The target was the polymerase beta nucleotidyltransferase domain-containing protein from the Bacteroidota/Chlorobiota group.

Target sequence, possibly a single domain: MEQIIQKAAQFFRDKPVKRAYLFGSAARGERTAESDVDILVDLDYENGADFFAFIDMQEALTELLQTKVDLVSSNGLSSFIKPQIDQEKQLIYEKI

Starting antibody Fv, numbered sequentially along each chain: VH: QVQLVQSGAEVKKPGASVKVSCKAFGYTVTVAVIHWVRQAPGQGLEWVGWIFLDHGNANYAQKFQGRVTMTRDTSISTAYMELSRLRSDDTAVYYCARVVKNKETGRYRYYWGQGTMVTVSS VL: DIQMTQSPSSVSASVGDRVTIACRASQSIGNQLNWYQQRPGKAPQLLIYAANKLGSGVPSRFSGSGSGTDFTLTINSLQPEDFATYYCQQLSETSSTFGGGTKLEIK

Modelled complex:
């Protein structure tokens, strides 16, 4: 888990992302070998974030982490699940 | 190499539902994102939504929230779009589309299914 | 929701002409703007993505410019195959809206 967090944090340094968070079962300490790694991103739209950058990051993270990655943008959160995610999320990257 | 094949034309009555399939062929089908776009006769393009084939996450246009459901079956590399409570202004050709990146140039291209005509009439 | 307004709705031009087509977003969309060409009876084809990047296999006579709310597609030296309908599209990871289209007709 800690290696996954370090790899993801390094990955985002040259991406159009303001912040990235771990959430879901991994953030709650409930992850199994079959669980997705859930990553929430605040995209940096002023510096090139778009649909194509998003799908590229999804694909690249899956390859880098050698596990299923569910990449979610903060703008894609429904108002129903946002409070739970905000409560459990763990900051793993923030752009300087 | 990349190809999308859609199910055949449908004629439906108002109030019914329709489910259109889109079978994806190609090397990277497991990570494909399938867009659904419709076009009424003589009209412009309208985005319905997209779905990730890998994990099934979907995004829908606001207009279709509550009436559209996108699903997939990874064992046969197929995406589905179901539209419920049909009305006459849902009459359109429904396309699925997949974006592919050329790894040598980094440029993108969309591949489109042949389209599925859905006619809603009494 | 974001609205995309294209102008003009139609334009007549001759082979060899330079044509520009405009697209305006109802709010800033950064560079989240694509352009498509649709020939009659055919599915659309991607021309430009991220406001100014050429799609795979697209001739260099097509170019895009703009950011924020105002965008332009330019076609230099029109060819017979360029007579089609053109659409702009806002596309993000969560939403998309097409413009109303611009029909380019032979004069």
């Amino acid at each position: 888990m800690e290696q996954i967090i370090q790899k993801a944090a390094q990955f985002f340094r040259d991406k159009p992302v303001k912040r990235a968070y771990l959430f879901g079962s991994a953030a709650r300490g409930e992850r199994t070998a079959e669980s997705d790694v859930d990553i929430l991103v605040d995209l940096d739209y002023e510096n090139g974030a778009d649909f194509f950058a998003f799908i590229d990051m999804q694909e690249a993270l899956t390859e880098l982490l050698q596990t299923k990655v569910d990449l979610v943008s903060s703008n894609g959160l429904s108002s129903f699940i946002k409070p739970q995610i905000d409560q459990e999320k763990q900051l793993i990257y923030e752009k300087i | 190499q990349v190809q999308l094949v859609q199910s055949g034309a449908e004629v439906k009555k108002p109030g019914a539902s329709v489910k259109v399939s889109c079978k994806a062929f190609g090397y990277t089908v497991t990570v494909a994102v399938i867009h659904w776009v419709r076009q009424a006769p003589g009209q412009g393009l309208e985005w319905v939504g997209w779905i990730f084939l890998d994990h099934g996450n979907a995004n829908y246009a606001q207009k279709f929230q509550g009436r559209v459901t996108m699903t997939r079956d990874t064992s046969i590399s197929t995406a589905y779009m179901e539209l419920s409570r049909l009305r006459s202004d849902d009459t359109a050709v429904y396309y699925c589309a997949r974006v592919v990146k050329n790894k040598e140039t980094g440029r993108y291209r969309y591949y489109w299914g042949q389209g599925t005509m859905v006619t809603v009439s009494s | 929701d974001i609205q995309m307004t294209q102008s003009p709705s139609s334009v007549s031009a001759s082979v060899g002409d330079r044509v520009t087509i405009a697209c305006r977003a109802s709010q800033s969309i950064g560079n989240q703007l694509n352009w498509y060409q649709q020939r009659p009876g055919k599915a659309p084809q991607l021309l430009i993505y991220a406001a100014n990047k050429l799609g795979s296999g697209v001739p260099s006579r097509f170019s895009g410019s703009g950011s924020g709310t105002d965008f332009t597609l330019t076609i230099n030296s029109l060819q017979p195959e360029d007579f089609a309908t053109y659409y702009c599209q806002q596309l993000s990871e969560t939403s998309s809206t097409f413009g109303g289209g611009t029909k380019l007709e032979i004069k």

All structures and binding effects were computed predictions, and none was tested by experiment.

## Mutant 1

What heavy-chain p.Phe52Tyr + p.Tyr108Arg did to predicted binding was leave it about as it was. Arg108 traded a hydrogen bond to target Asp56 for a salt bridge, but Tyr52 loosened from target Ile55 and Gln58, and heavy-chain Asn57 lost its hydrogen bond to target Asp70. Gains and losses may have cancelled. The starting design remained the parent, the best so far and the basis for the next mutant.

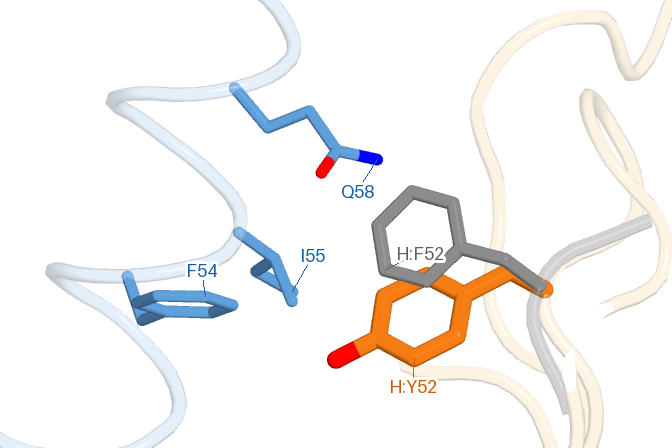
Heavy-chain p.Phe52Tyr, with the old side chain gray, the new one orange, and target Phe54, Ile55 and Gln58 blue. In every panel, a dashed line is a polar contact in that particular model; the text goes by what most predictions agree on, which may be fewer bonds.

## Mutant 2

When heavy-chain p.Thr105Asn was introduced, modelled binding stayed about the same. Neither polar side chain made lasting contact from this CDR-H3 position, although heavy-chain Lys101 settled against its salt-bridge partner, target Asp56. The swap was not kept.

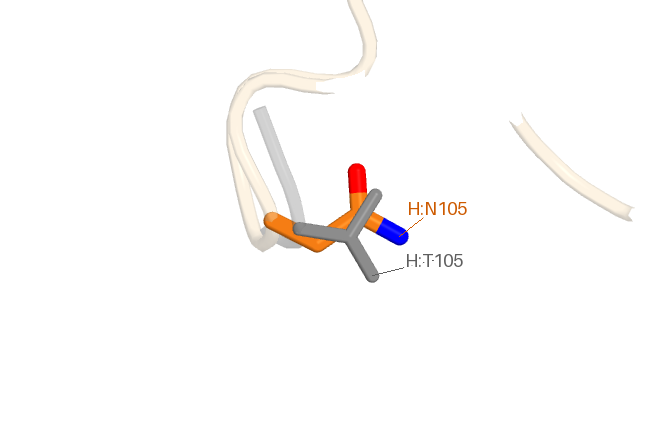
Heavy-chain p.Thr105Asn, with no target residue near enough to show.

## Mutant 3

With heavy-chain p.Phe52His + light-chain p.Glu93Trp, the binder was expected to bind far less tightly. His52 hydrogen-bonded to target Gln58 but gave up nonpolar contact with target Ile55. In CDR-L3, Trp93 kept the hydrogen bond to target Ser73 and lost the one to target Tyr45. Light-chain Leu91 also left target Phe52. New contacts elsewhere in CDR-H2 apparently could not compensate, and the parent stood.

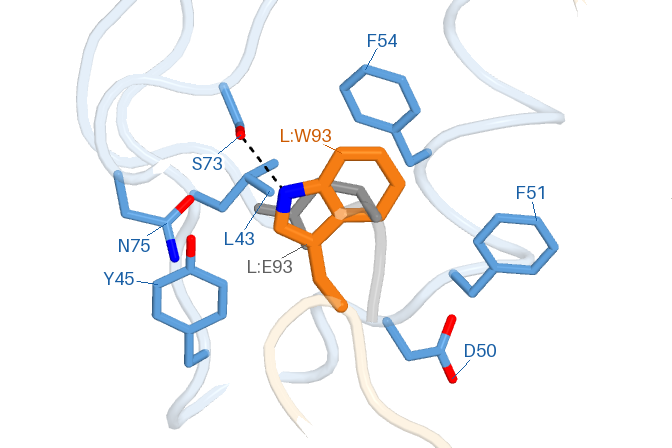
Light-chain p.Glu93Trp among target Leu43, Tyr45, Phe51, Phe54 and Ser73.

## Mutant 4

Heavy-chain p.Tyr110Leu + light-chain p.Thr94Tyr was tried; binding dropped, per the model. Leu110 still met target Phe52, while Tyr94 reached target Gly76 and hydrogen-bonded to the backbone of target Ser73. However, light-chain Glu93 lost its packing against target Leu43 and Tyr45, and heavy-chain Phe52 left target Ile55. The new ring may have disturbed its neighbour, though neither swap was tested alone.

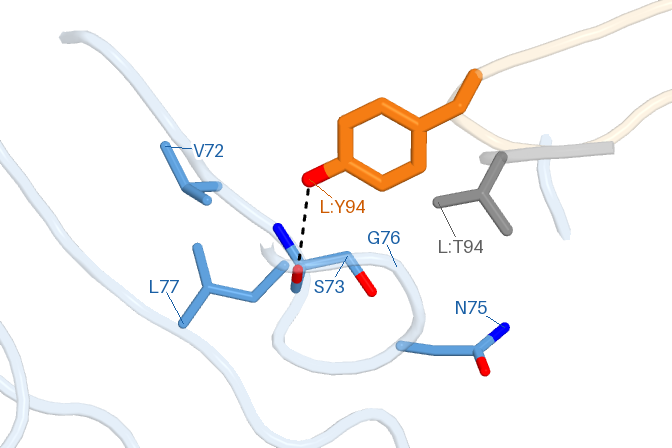
Light-chain p.Thr94Tyr beside target Ser73, Asn75 and Gly76.

## Mutant 5

Incorporating heavy-chain p.Asn57Arg + light-chain p.Glu93Met reduced predicted affinity. Arg57 replaced a hydrogen bond to target Asp70 with a salt bridge. Met93 occupied much the same site as the glutamate, but without its hydrogen bonds to target Tyr45 and Ser73. Those hydroxyl groups probably suited a carboxylate better than a nonpolar chain.

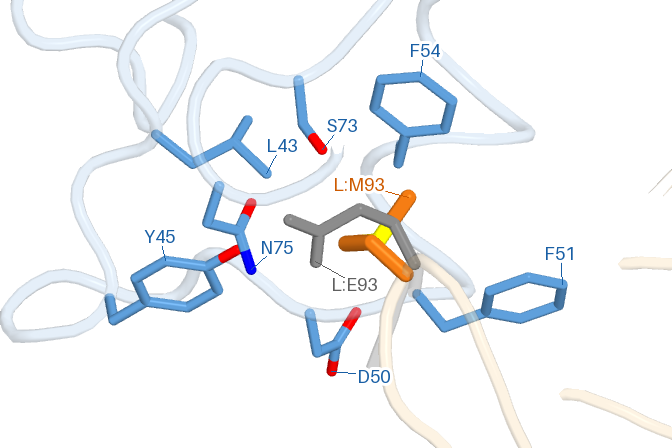
Light-chain p.Glu93Met among target Leu43, Tyr45, Phe54 and Ser73.

## Mutant 6

What heavy-chain p.Val31Leu + p.Tyr110Asn did to computed binding was weaken it. Leu31 in CDR-H1 lay against target Glu59 as valine had, whereas Asn110 lost the tyrosine's contact with target Phe52. Replacing an aromatic partner of that ring with a short amide seemed the likelier cause.

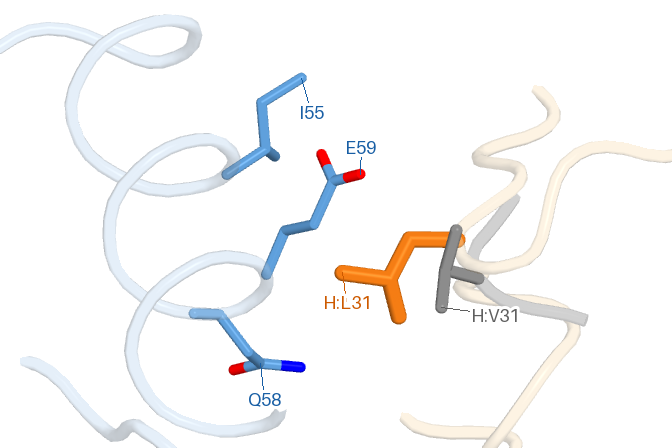
Heavy-chain p.Val31Leu near target Ile55, Gln58 and Glu59.

## Mutant 7

When heavy-chain p.Val99Tyr + light-chain p.Ser92Gly was introduced, predicted binding hardly moved. Tyr99 added target Phe51 to the valine's contact with target Phe52, while Gly92, like serine, only grazed target Phe51. Light-chain Asn31 reached target Gly48, but heavy-chain Asn57 lost its hydrogen bond to target Asp70, perhaps offsetting the gains. The parent was unchanged.

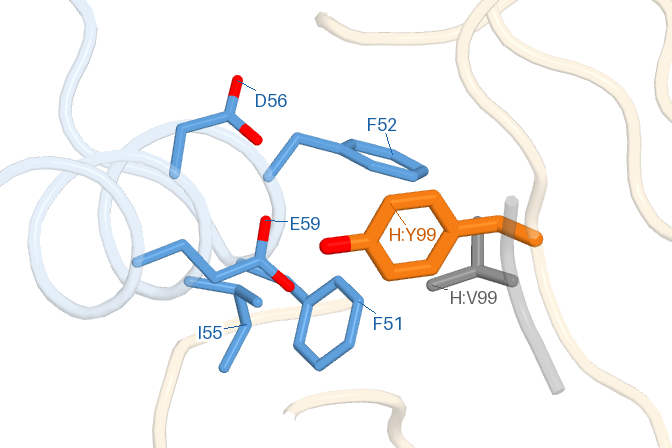
Heavy-chain p.Val99Tyr beside target Phe51, Phe52 and Ile55.

## Mutant 8

With light-chain p.Leu91Phe, the binder was expected to bind less tightly. This CDR-L3 leucine had touched both target Phe51 and Phe52, and phenylalanine retained only the first. A branched aliphatic side chain apparently fitted the adjacent rings better than a larger, flat one.

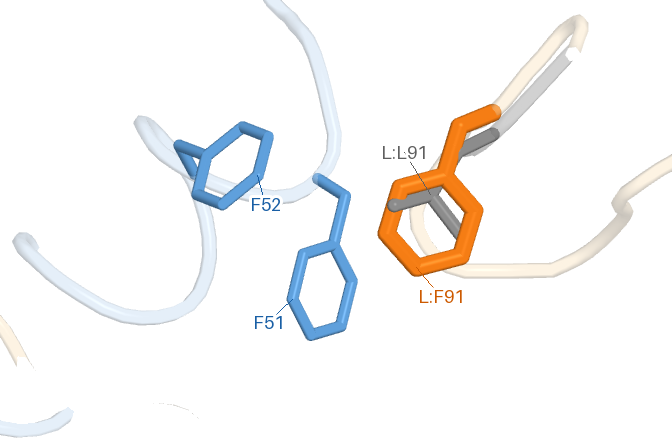
Light-chain p.Leu91Phe with target Phe51 and Phe52.

## Mutant 9

Light-chain p.Leu91Phe + p.Ser92Arg was tried; binding fell steeply, per the model. Phe91 again lost target Phe52, while Arg92 reached target Tyr45 in place of serine's faint contact with target Phe51. The larger drop than with p.Leu91Phe alone suggested an added cost from arginine, which its contacts did not explain.

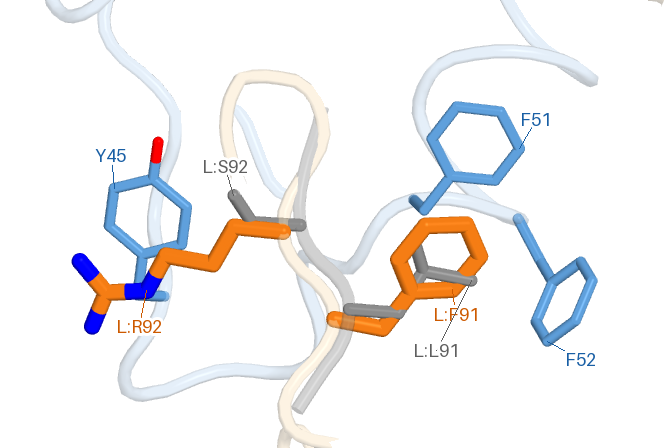
Light-chain p.Leu91Phe + p.Ser92Arg with target Tyr45, Phe51 and Phe52.

## Mutant 10

Incorporating heavy-chain p.His55Asn + light-chain p.Leu91Trp greatly reduced modelled affinity. Asn55, like histidine, only skimmed target Gln58, Val69 and Asp70. Trp91 met target Asp50 and Phe51 but lost target Phe52, and the binder shifted on the target. As with phenylalanine, a bulky ring at light-chain position 91 was the probable problem.

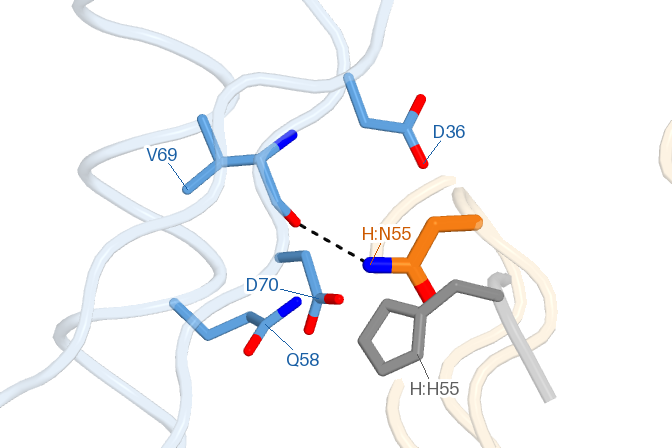
Heavy-chain p.His55Asn near target Asp36, Gln58, Val69 and Asp70.

## Mutant 11

What light-chain p.Ala50Lys did to predicted binding was leave it essentially unchanged. The CDR-L2 alanine had scarcely reached target Asp50, whereas lysine formed a salt bridge with it and also lay against target Phe52. The cost of desolvating the charges and ordering a flexible side chain may have consumed the benefit. The swap was set aside.

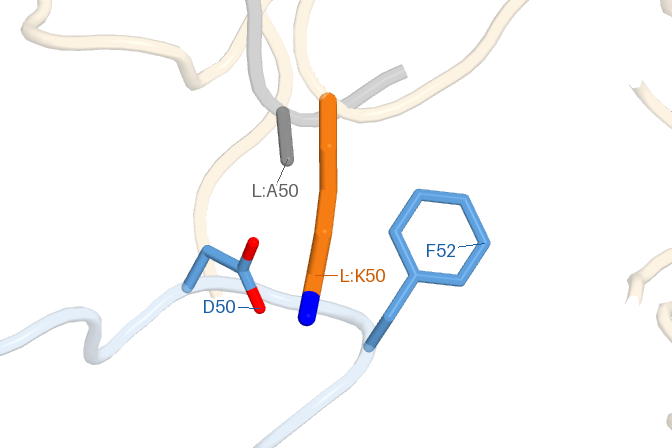
Light-chain p.Ala50Lys beside target Asp50 and Phe52.

## Mutant 12

When light-chain p.Glu93Arg was introduced, computed binding weakened severely. Glutamate had nestled against target Leu43 and Phe54 and hydrogen-bonded to target Tyr45 and Ser73. The mutant could not be placed reliably, so its contacts were unknown. A longer, positive side chain plausibly clashed with a site suited to a hydrogen-bond acceptor.

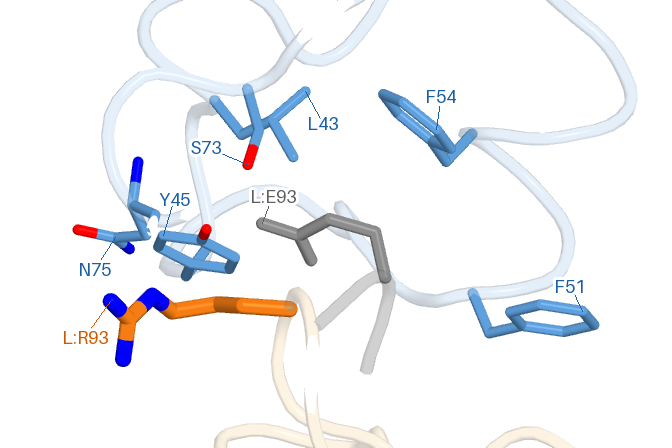
Light-chain p.Glu93Arg overlaid on the parent's pose, with target Leu43, Tyr45, Phe54 and Ser73.

## Mutant 13

With heavy-chain p.Val99Pro + light-chain p.Ala51Leu, the binder was expected to bind more tightly. Pro99 rested against target Phe51, where valine had met target Phe52, and heavy-chain Tyr108 gained contact with target Ile55. Light-chain position 51 made no lasting contact before or after. Proline may have shaped CDR-H3 to suit this hydrophobic surface, but the swaps' contributions could not be separated. Both were carried into the new parent.

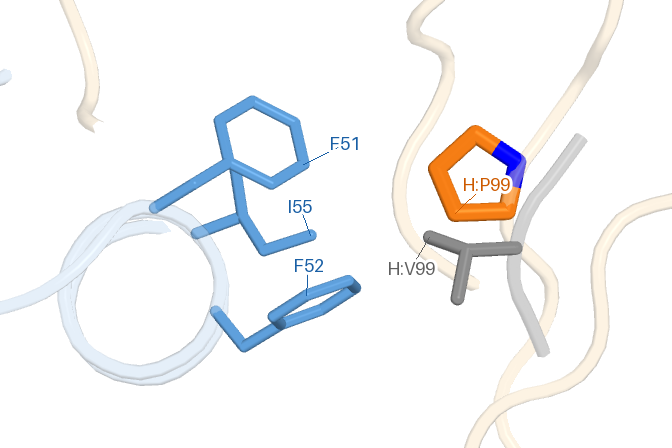
Heavy-chain p.Val99Pro with target Phe51, Phe52 and Ile55.

## Mutant 14

Heavy-chain p.Asn59Leu + light-chain p.Gln32Ser was tried; modelled binding dropped below that of the new parent. Leu59 fitted more closely against target Gly76, but Ser32 only brushed target Ala49 and Asp50. Glutamine had rested against that aspartate, so lost reach in CDR-L1 may have outweighed the gain.

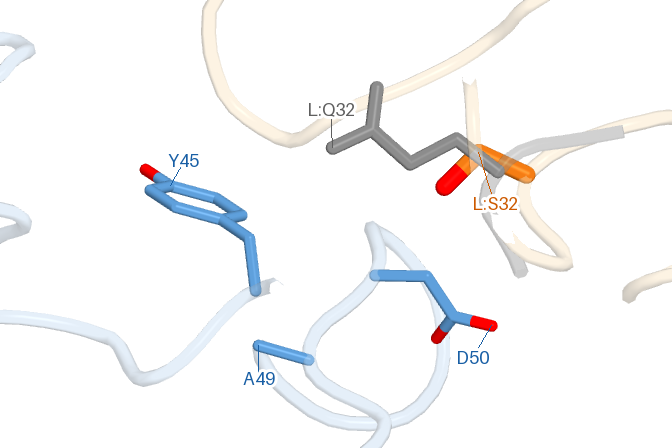
Light-chain p.Gln32Ser near target Tyr45, Ala49 and Asp50.

## Mutant 15

Incorporating light-chain p.Tyr49Ile + p.Ser92Tyr sharply reduced predicted affinity. In the parent, framework Tyr49 lay against target Phe52, and Ser92 just reached target Phe51. No dependable binding geometry emerged for the mutant. Removing an aromatic partner, crowding CDR-L3, or both could have been responsible.

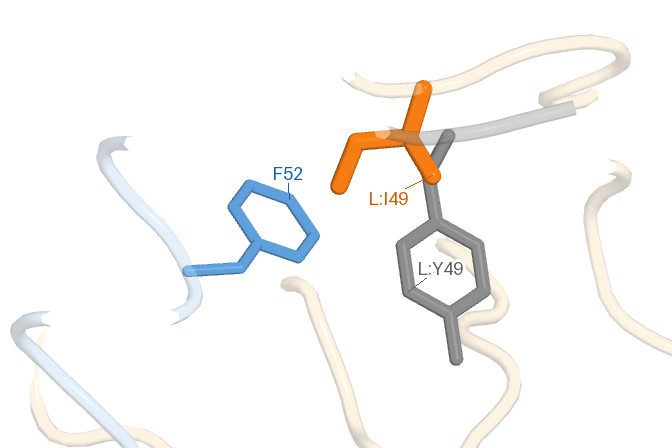
Light-chain p.Tyr49Ile with target Phe52.

## Mutant 16

What heavy-chain p.Asp54Ala did to computed binding was weaken it greatly. Both side chains made only marginal contact with target Lys68. Elsewhere, heavy-chain Val33 moved from target Phe51 to Ile55, heavy-chain Tyr108 left target Ile55, and light-chain Ala50 replaced Gln32 against target Asp50. The aspartate may have supported CDR-H2 or attracted the lysine, but its direct contacts did not explain so large a loss.

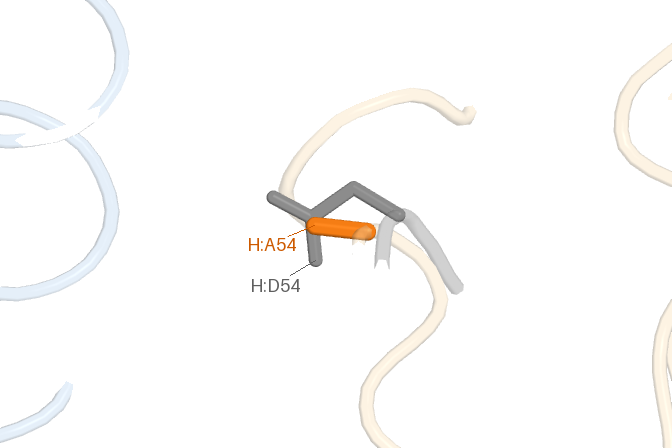
Heavy-chain p.Asp54Ala, with the parent overlaid on the mutant's pose and no target residue near enough to show.

## Mutant 17

When light-chain p.Gly30Tyr was introduced, predicted binding improved. Glycine had hardly reached target Tyr45, whereas the new ring lay against both target Tyr45 and Glu46. Heavy-chain Val31 also gained contact with target Gln58. The tyrosine probably helped by covering a target loop that CDR-L1 had left largely unused. This mutant became the parent.

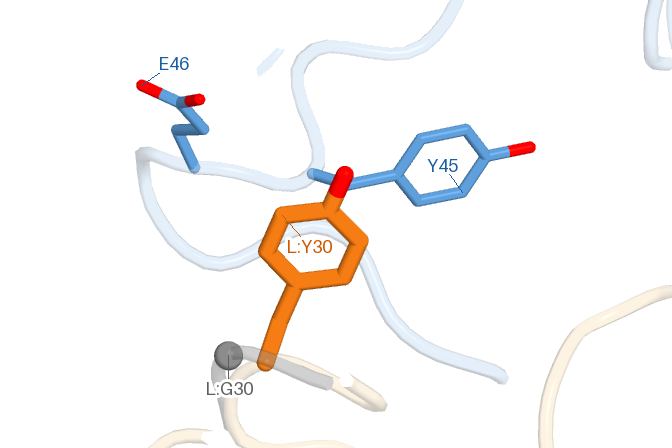
Light-chain p.Gly30Tyr beside target Tyr45 and Glu46.

## Mutant 18

With heavy-chain p.Val33Ala + light-chain p.Asn31Ile, the binder was expected to bind more tightly. Ile31 turned the asparagine's glancing contacts with target Gly48 and Asp50 into close ones. Ala33 largely withdrew from target Phe51, but heavy-chain Trp50 gained target Phe54 and Ile55, perhaps because the smaller residue made room. Either swap could have supplied the benefit, and both were kept.

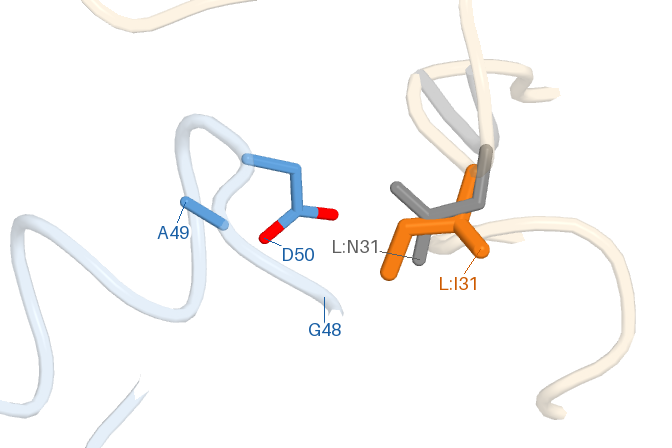
Light-chain p.Asn31Ile beside target Gly48, Ala49 and Asp50.

## The resulting design

Mutant 18 was the best overall, with predicted binding far better than that of the starting design. It carried heavy-chain p.Val33Ala + p.Val99Pro and light-chain p.Gly30Tyr + p.Asn31Ile + p.Ala51Leu, and its interface was modelled with confidence.

Final sequence: VH: QVQLVQSGAEVKKPGASVKVSCKAFGYTVTVAAIHWVRQAPGQGLEWVGWIFLDHGNANYAQKFQGRVTMTRDTSISTAYMELSRLRSDDTAVYYCARPVKNKETGRYRYYWGQGTMVTVSS VL: DIQMTQSPSSVSASVGDRVTIACRASQSIYIQLNWYQQRPGKAPQLLIYALNKLGSGVPSRFSGSGSGTDFTLTINSLQPEDFATYYCQQLSETSSTFGGGTKLEIK

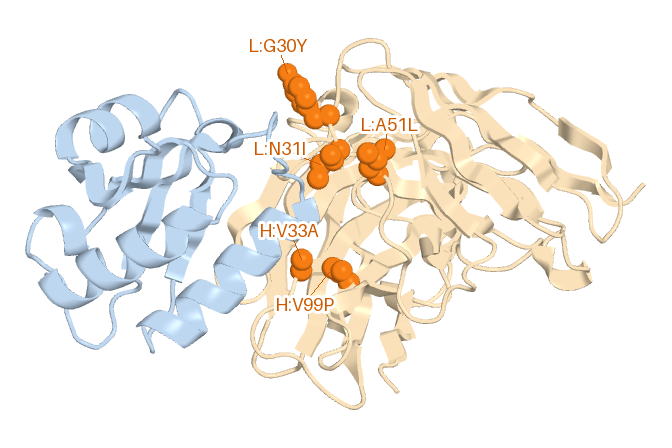
The final complex, with the target pale blue, the binder pale orange and the side chains changed from the start as orange spheres.

## What the target asked of a binder

The predictions favored a closely fitted hydrophobic surround for the helical target residues Phe51, Phe52 and Ile55. Heavy-chain His35, Trp50 and Pro99 met the first ring, heavy-chain Tyr108 and Tyr110 and light-chain Tyr49 met the second, and light-chain Leu91 spanned both. Heavy-chain Trp50, Phe52, Pro99 and Tyr108 covered target Ile55, and a small residue at heavy-chain position 33 suited this arrangement.

Around that core, they favored a carboxylate at light-chain position 93 to accept hydrogen bonds from target Tyr45 and Ser73, and retention of heavy-chain Asp54. Heavy-chain Lys101 and Tyr108 supplied polar partners for target Asp56, as heavy-chain Asn57 did for target Asp70. The target loop from Tyr45 to Asp50 was best served by an aromatic residue at light-chain position 30, alongside nonpolar Ile31 and the long, polar Gln32.

The predictions argued against aromatic rings at light-chain position 91 and against replacing light-chain Glu93. Less certainly, since these came only in paired swaps, they disfavored bulk at light-chain position 92 and shortening heavy-chain Tyr110, light-chain Tyr49 or light-chain Gln32. No mutant that added a salt bridge improved predicted binding; the gains came with closer packing that left the existing hydrogen bonds intact.